# A minibinder against a FAS1-like dehydratase domain

The surface covered by this binder had two main parts: the exposed edge of a β-sheet and, beside it, a partly hydrophobic patch of helices and loops. It belongs to a FAS1-like dehydratase domain-containing protein from an unclassified Shimia. All structures and binding effects described here were computed, and none was measured.

Target sequence: MGIFDRTTKGQVTPAIEVTLERGALQFFAETIGETDPIYLNPKAAQAAGHPDILAPATYAVVVGTLADQQARRAGQPDILARINGDLRVLLHGTESYTYHGPMYANDTVQVENEITDFTDAKGGALEIAHITTRILHPTRGLLVEASRSLIHRLPEEDSP

Starting binder, 74 residues: GYLLVKLEPKFKKDGKEETEKEEVEIPTEEEGQKNFTFENYIEIFKIIRKKYGKRLRKMLPTLTITNEPVLNDN

Modelled complex:
Amino acid sequence: MGIFDRTTKGQVTPAIEVTLERGALQFFAETIGETDPIYLNPKAAQAAGHPDILAPATYAVVVGTLADQQARRAGQPDILARINGDLRVLLHGTESYTYHGPMYANDTVQVENEITDFTDAKGGALEIAHITTRILHPTRGLLVEASRSLIHRLPEEDSP
Amino acid sequence: GYLLVKLEPKFKKDGKEETEKEEVEIPTEEEGQKNFTFENYIEIFKIIRKKYGKRLRKMLPTLTITNEPVLNDN
Repeated sequence: MGIFDRTTKGQVTPAIEVTLERGALQFFAETIGETDPIYLNPKAAQAAGHPDILAPATYAVVVGTLADQQARRAGQPDILARINGDLRVLLHGTESYTYHGPMYANDTVQVENEITDFTDAKGGALEIAHITTRILHPTRGLLVEASRSLIHRLPEEDSP
Repeated sequence: GYLLVKLEPKFKKDGKEETEKEEVEIPTEEEGQKNFTFENYIEIFKIIRKKYGKRLRKMLPTLTITNEPVLNDN
């Protein structure tokens, strides 16, 4: 039997505020080997026309994670709890990030998750939850839209 | 052991989308591991930065990361 609560299809979670902290961005950039001063030095970023240091594109993953952490700390069900998911049995499938605009240090963004679909694969051996995360800026709009799949493999003892 | 990861950035060039494909091996921390750890994500991000970093910044692309063994197993 599958575990996902498919009645949650179409639900959009309450937005969670995430602030991009400059120190965290600098650490992340250094960790992944960024050397361009626009990721590290605010004055260099401002000289290049940016309001503050630029977040590397891959920092969108961290923003989504921070939103999940903040939801849990606030006692709110995160996306996994809403779909009746269990990290111990779930597998990551595909993650796809569509970028509409940059993020900067000291941006405060709203993070929403939508449960977009549930599908089945491999003749019913896999059930898949499809989730879209949107990172929204109050004046610059949608910055990143991330689609991801979470895969549950049904136990073999449910076979004929 | 290794996870096989497919990276598929799509960039706009002259009004057209161009898709690049790359498969990379990411070392696992345990045998039988199928999901990315935090360290695996960092290695993936380092590869993305090295190969695509300037274009990701300038071209506002779509980047797809696929965990191939999970999708191809059975």

In the starting model, the binder's third strand paired with the target's sheet edge from Gly93 to Tyr99. Its first helix lay over the target's Phe28, Thr31, Ile32, Thr58 and Val61, and its second reached Asp36. Each round edited the working design, meaning the best so far, and was compared with it.

## The binder's outer positions

Round 1 introduced P69S, and the predicted consequence for complex formation was a gain. Neither proline nor serine at this position in the third helix held a steady target contact. Nearby, however, the binder's Asn35 and Tyr41 picked up contacts with the target's His92, and its Leu71 made a backbone hydrogen bond to Lys122. Removing the rigid proline may have let this region settle differently. The edit was kept.

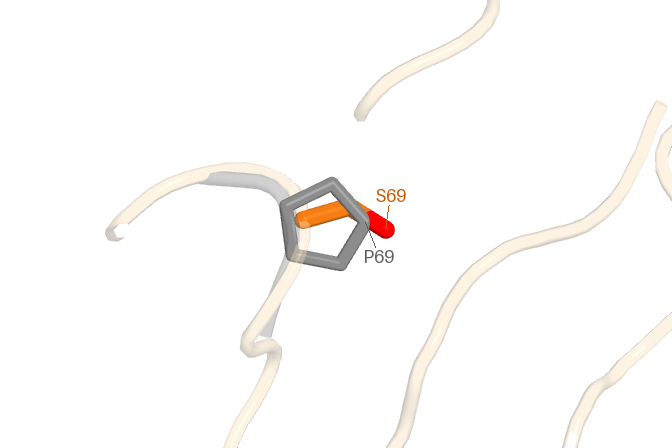
P69S, with no target residue near enough to draw; close-ups show the old side chain in gray, the new in orange and target residues in blue. These views use one predicted model apiece and draw its polar contacts as dashes; the text follows the consensus of the predictions, so the two can differ.

With K58D in place in round 2, predicted binding rose. This reversed a charge in the binder's second helix, but neither side chain steadily touched the target, so the contacts did not explain the gain. Asp58 joined the working design.

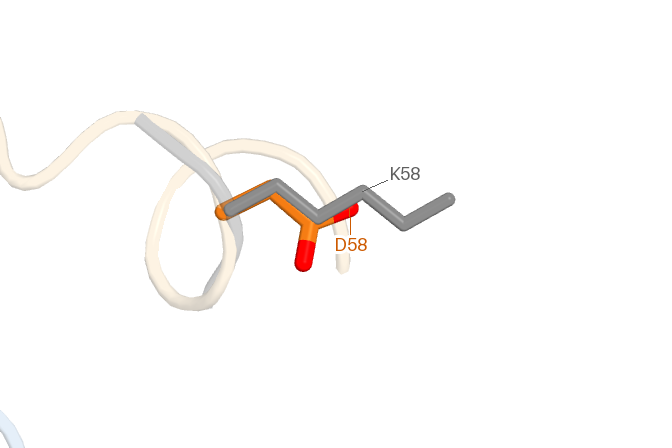
K58D, with no target residue within drawing range.

With P9V introduced in round 3, the computed affinity held about steady. The position, in the binder's first strand, stayed clear of the target. Elsewhere the binder's Thr64 gained packing on the target's Ser96, while Asn35, Phe36 and Tyr41 lost contacts with the target's His92, apparently at little net cost. The edit was set aside.

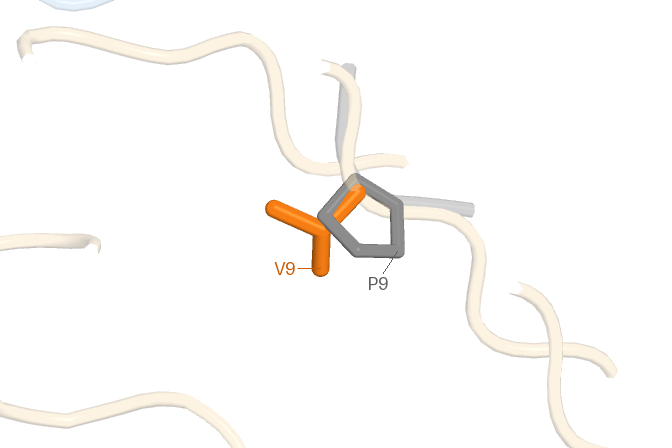
P9V, shown without any nearby target residue.

## The sheet edge and the helical patch

Round 4's mutant, carrying Y41S, T66N and V70S, looked like a large step backward in the prediction. The binder's Tyr41 had packed against and hydrogen-bonded to the target's His92 and Glu95, and serine reached neither. Asn66 gained a hydrogen bond to the target's Thr94. Ser70 stayed on Leu91 and bonded to the His92 backbone, but lost valine's contact with Ile151. The new polar bonds probably could not repay the lost packing, though no single edit could be blamed. None was kept.

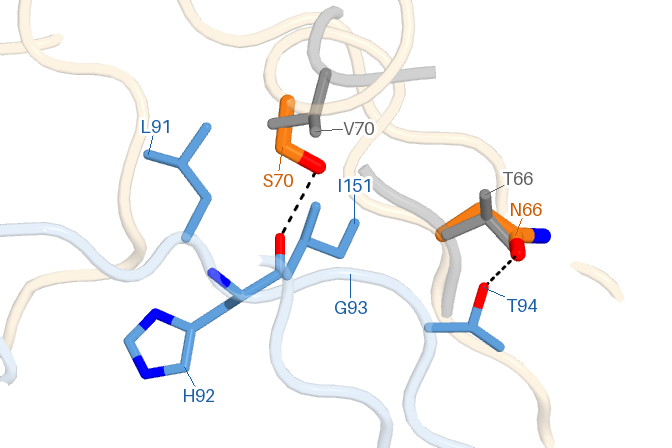
V70S and T66N beside the target's Leu91, His92, Gly93, Thr94 and Ile151.

Round 5 paired R49Y with R57P, and the modelled result was a large loss. The binder's Arg49 had hydrogen-bonded to the backbone of the target's Ile32 and Gly33, whereas tyrosine shifted toward Pro56, Ala57 and Thr58. The binder's Arg57 had formed a salt bridge with the target's Asp36 and lain against Ile38 and Leu54. Proline traded all that for contact with Tyr99, and may also have distorted its helix. Both arginines stayed.

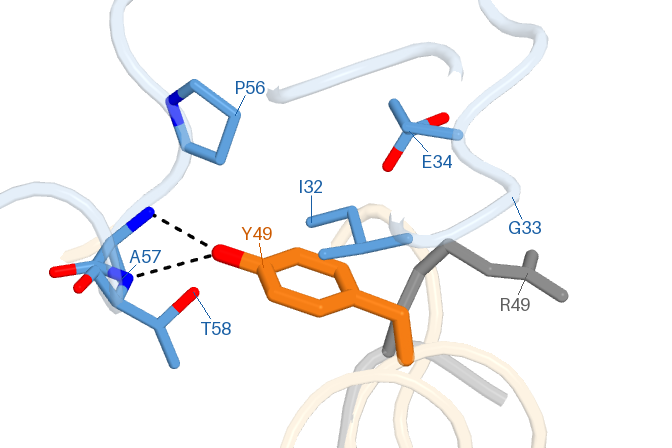
R49Y among the target's Ile32, Gly33, Glu34, Pro56, Ala57 and Thr58.

With F45L, L56S and L63Y in place in round 6, predicted binding fell. The binder's Phe45 had spanned the target's Phe28, Ile32, Thr58 and Val61, and the smaller leucine no longer reached Val61. Ser56 only grazed the target's Ala57, where leucine had packed. Tyr63 now touched that alanine and preserved the backbone pairing with Tyr97. Poorer filling of the hydrophobic patch was a plausible cause, and the set was dropped.

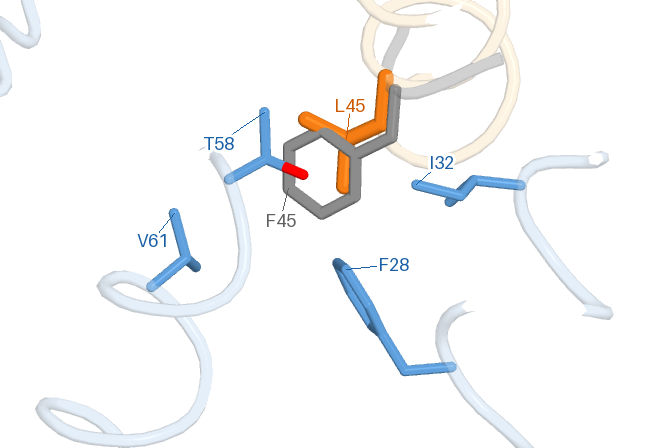
F45L facing the target's Phe28, Ile32, Thr58 and Val61.

With R49E and L63Q introduced in round 7, the computed affinity fell sharply. The model could not place the binder with confidence, so there were no new contacts to read. Glutamate may have been repelled by the target's Glu34, against which the binder's Arg49 had lain. Glutamine also put a polar group on the pairing strand where leucine had been. Either could have mattered, and both were discarded.

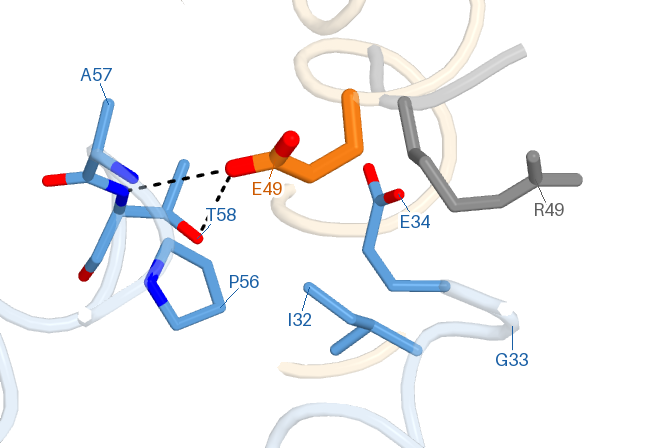
R49E with the target's Ile32, Gly33, Glu34, Pro56, Ala57 and Thr58.

## The binder's first strand and second helix

Round 8 combined K6L, P9V and M59G, and the mutant looked like an improvement in the model. None of these binder positions had a steady target contact before or after. The shifts around the target's Ser96 and His92 repeated those seen with P9V alone, which had been neutral, so they did not account for the gain. All three edits were carried forward.

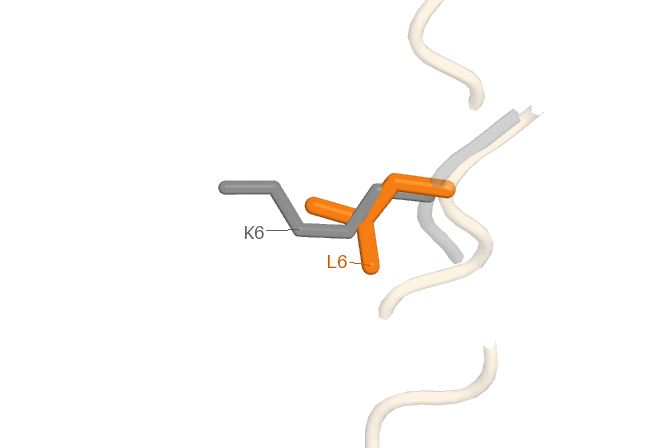
K6L, with no target residue close enough to appear.

## The hydrophobic patch and the strand pairing

Round 9 made the single edit F45A, and the predicted effect on complex formation was a loss. Alanine kept contact with the target's Thr58 but gave up Phe28, Ile32 and Val61. This isolated the binder's Phe45 and suggested that the patch needed a large nonpolar side chain to cover it, consistent with the leucine variant in round 6. Phenylalanine stayed.

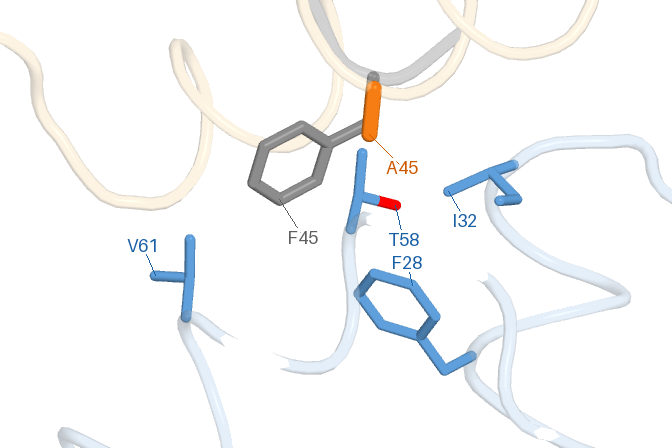
F45A opposite the target's Phe28, Ile32, Thr58 and Val61.

With N35S and L56Y in place in round 10, modelled binding fell. The binder's Asn35, in a loop, had hydrogen-bonded to the backbone of both Leu90 and His92 on the target. The shorter serine bonded to His92 and still touched Leu91, but lost Leu90. Tyr56 retained packing on the target's Ala57 and added Tyr99. The broken loop bridge or the added bulk might have been responsible, and neither edit was kept.

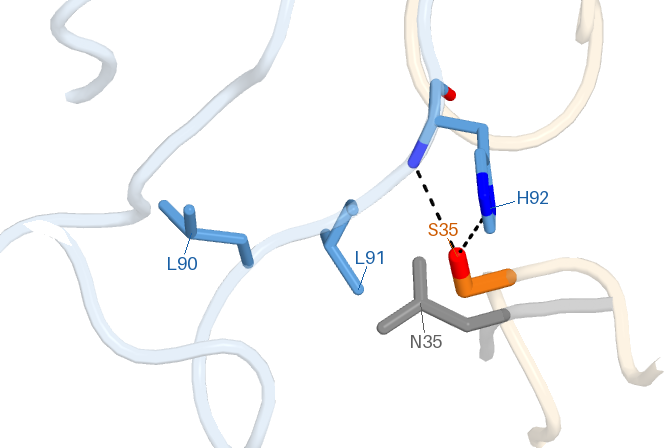
N35S next to the target's Leu90, Leu91 and His92.

With I65N introduced in round 11, the predicted affinity dropped steeply. The binder's backbone still paired with the target's Glu95, and asparagine even added a hydrogen bond to His92, so the target contacts did not explain the fall. Isoleucine favors β-strands and tolerates burial far better than asparagine, and it may have been supporting the strand or the binder's core. Ile65 was retained.

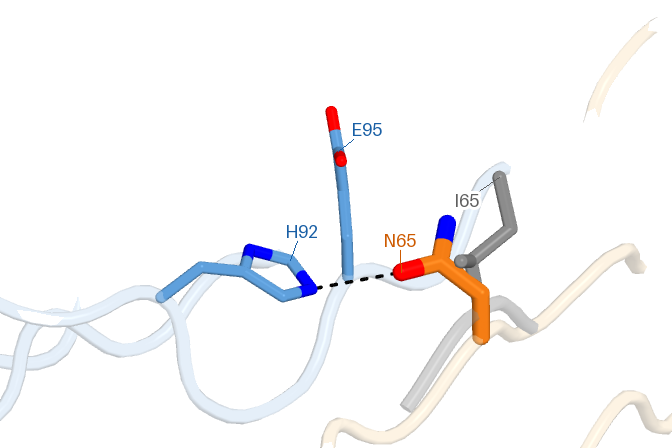
I65N alongside the target's His92 and Glu95.

## The rim of the interface

Round 12's I42T mutant looked like a wash in the prediction. The binder's Ile42, in the first helix, had packed on the target's Thr31, which threonine only brushed. Meanwhile the binder's Ile65 gained packing on Glu95. The Thr31 contact seemed to contribute little, and the working design was unchanged.

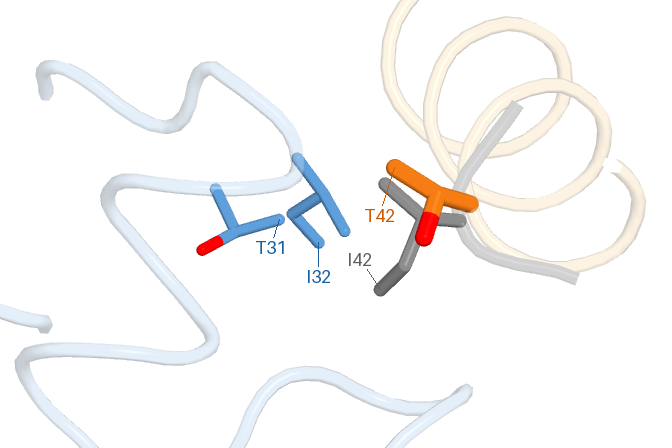
I42T near the target's Thr31 and Ile32.

Round 13 brought together L56A, V70T and L71P, with a computed loss in binding. Ala56 no longer reached the target's Ala57. Thr70 stayed on Leu91 and bonded to the His92 backbone, as serine had in round 4. Pro71 packed on the target's Leu91, Leu126 and Arg153, where leucine had made only glancing contacts. Lost nonpolar bulk or strain from proline in the third helix may have outweighed these additions. The set was dropped.

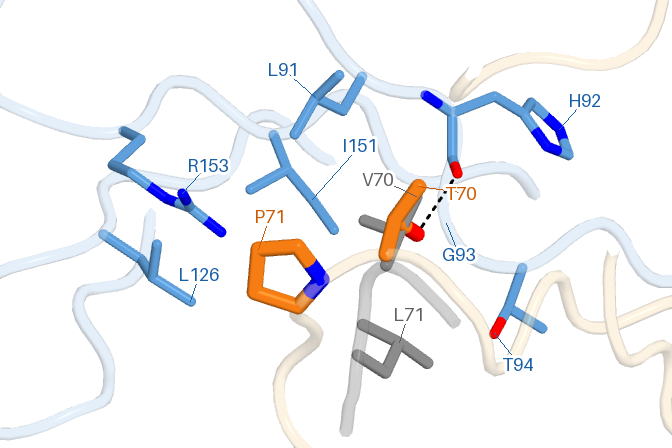
L71P and V70T with target residues including Leu91, His92, Leu126, Ile151 and Arg153.

With I42H in place in round 14, predicted binding stayed about level. Histidine packed on the target's Thr31 much as isoleucine had. Together with round 12, this suggested a position tolerant of different sizes and polarities. Ile42 remained.

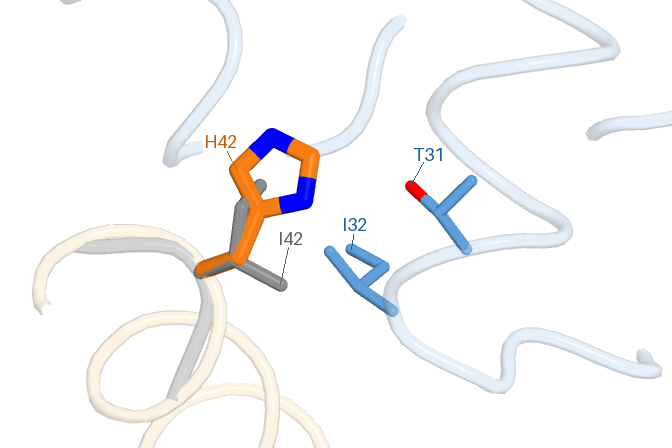
I42H beside the target's Thr31 and Ile32.

## The two ends of the pairing strand and their neighbors

With G59K and P61V introduced in round 15, the modelled affinity rose. Lys59, like glycine, had no steady target contact, and the binder's Val61 kept the backbone pairing with the target's Tyr99. The binder's Leu60 now packed on Tyr99, and its Arg49 exchanged contacts with Ile32 for a salt bridge to Glu34, while Leu56 left the target's Ala57. Lysine suits a helix better than glycine, and valine suits a strand better than proline, so either might have steadied the binder. Both were kept.

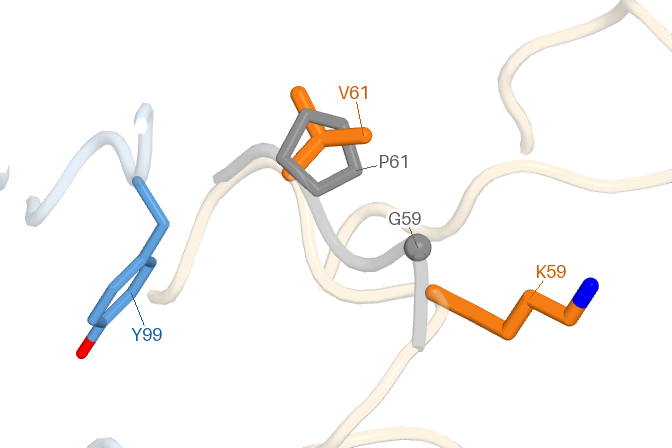
P61V and G59K with the target's Tyr99.

Round 16's mutant, with N35I and F45L, looked like a step backward in the model. Ile35 touched the target's Leu91 but had no polar side chain to bond to the Leu90 and His92 backbone. Leu45 again fell short of the target's Val61, and the binder's Ile48 lost contact with Thr58. Both changes echoed earlier losses, though their shares could not be separated. Neither was adopted.

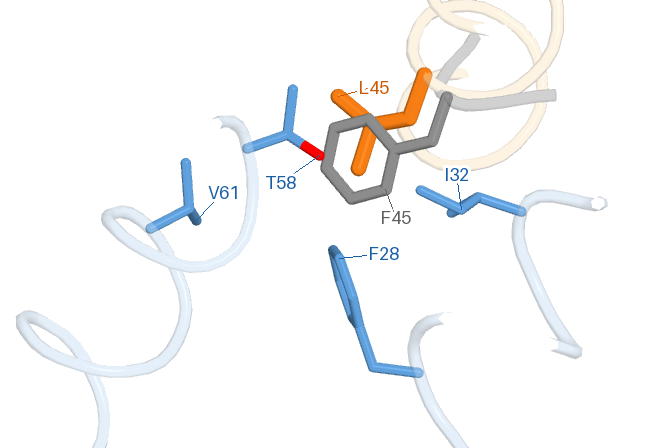
F45L against the target's Phe28, Ile32, Thr58 and Val61.

Round 17 tested D73E, which made no clear difference to predicted complex formation. The binder's Asp73, near its C-terminus, had been making a backbone hydrogen bond to the target's Arg153. Glutamate only skimmed Arg153 and Lys122, suggesting that this bond carried little weight. The edit was not kept.

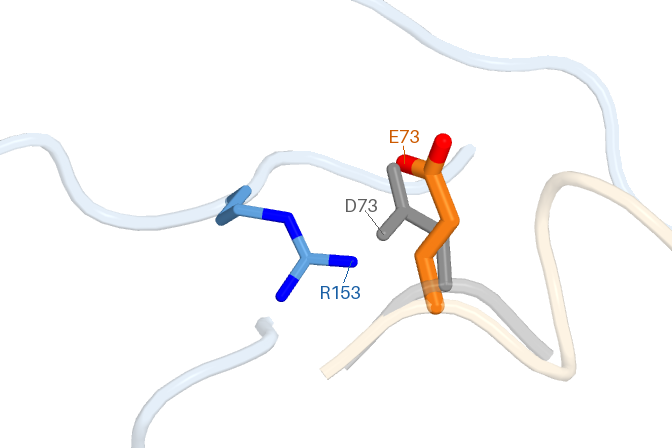
D73E near the target's Arg153.

## What the target wants from a binder

The best design came from round 15 and differed from the start by K6L, P9V, K58D, M59K, P61V and P69S. It had a confidently modelled interface and was predicted to bind far better than the starting binder.

Final binder: GYLLVLLEVKFKKDGKEETEKEEVEIPTEEEGQKNFTFENYIEIFKIIRKKYGKRLRDKLVTLTITNESVLNDN

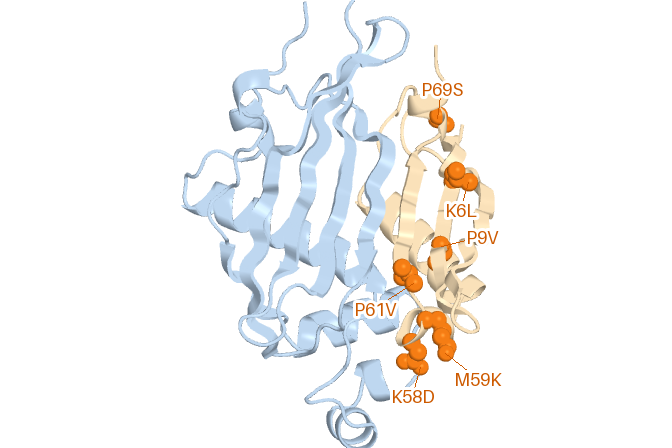
The final complex, with the target in pale blue, the binder in pale orange and side chains that differ from the start as orange spheres.

The predictions favored a binder strand paired with the target's Gly93, Glu95, Tyr97 and Tyr99, with a nonpolar, strand-forming residue at binder position 65. They also favored a large aromatic at position 45, covering the target's Phe28, Ile32, Thr58 and Val61. Single edits supported both side-chain preferences.

Combined edits gave weaker support for the binder's other contacts: Arg49 by the target's Gly33 and Glu34, Arg57 by Asp36, Tyr41 on Glu95, and Asn35 at the Leu90 and His92 backbone. The same was true of leucine at binder positions 56 and 63 and valine at 70. Position 42 tolerated varied side chains, and position 73 accepted either acid.

The predictions argued against shrinking the central aromatic, removing the arginines that faced the target's acidic loop, or trading nonpolar side chains for extra hydrogen bonds. The gains came from positions with little or no side-chain contact with the target, which suggested preserving the main contacts while tuning the scaffold that holds them.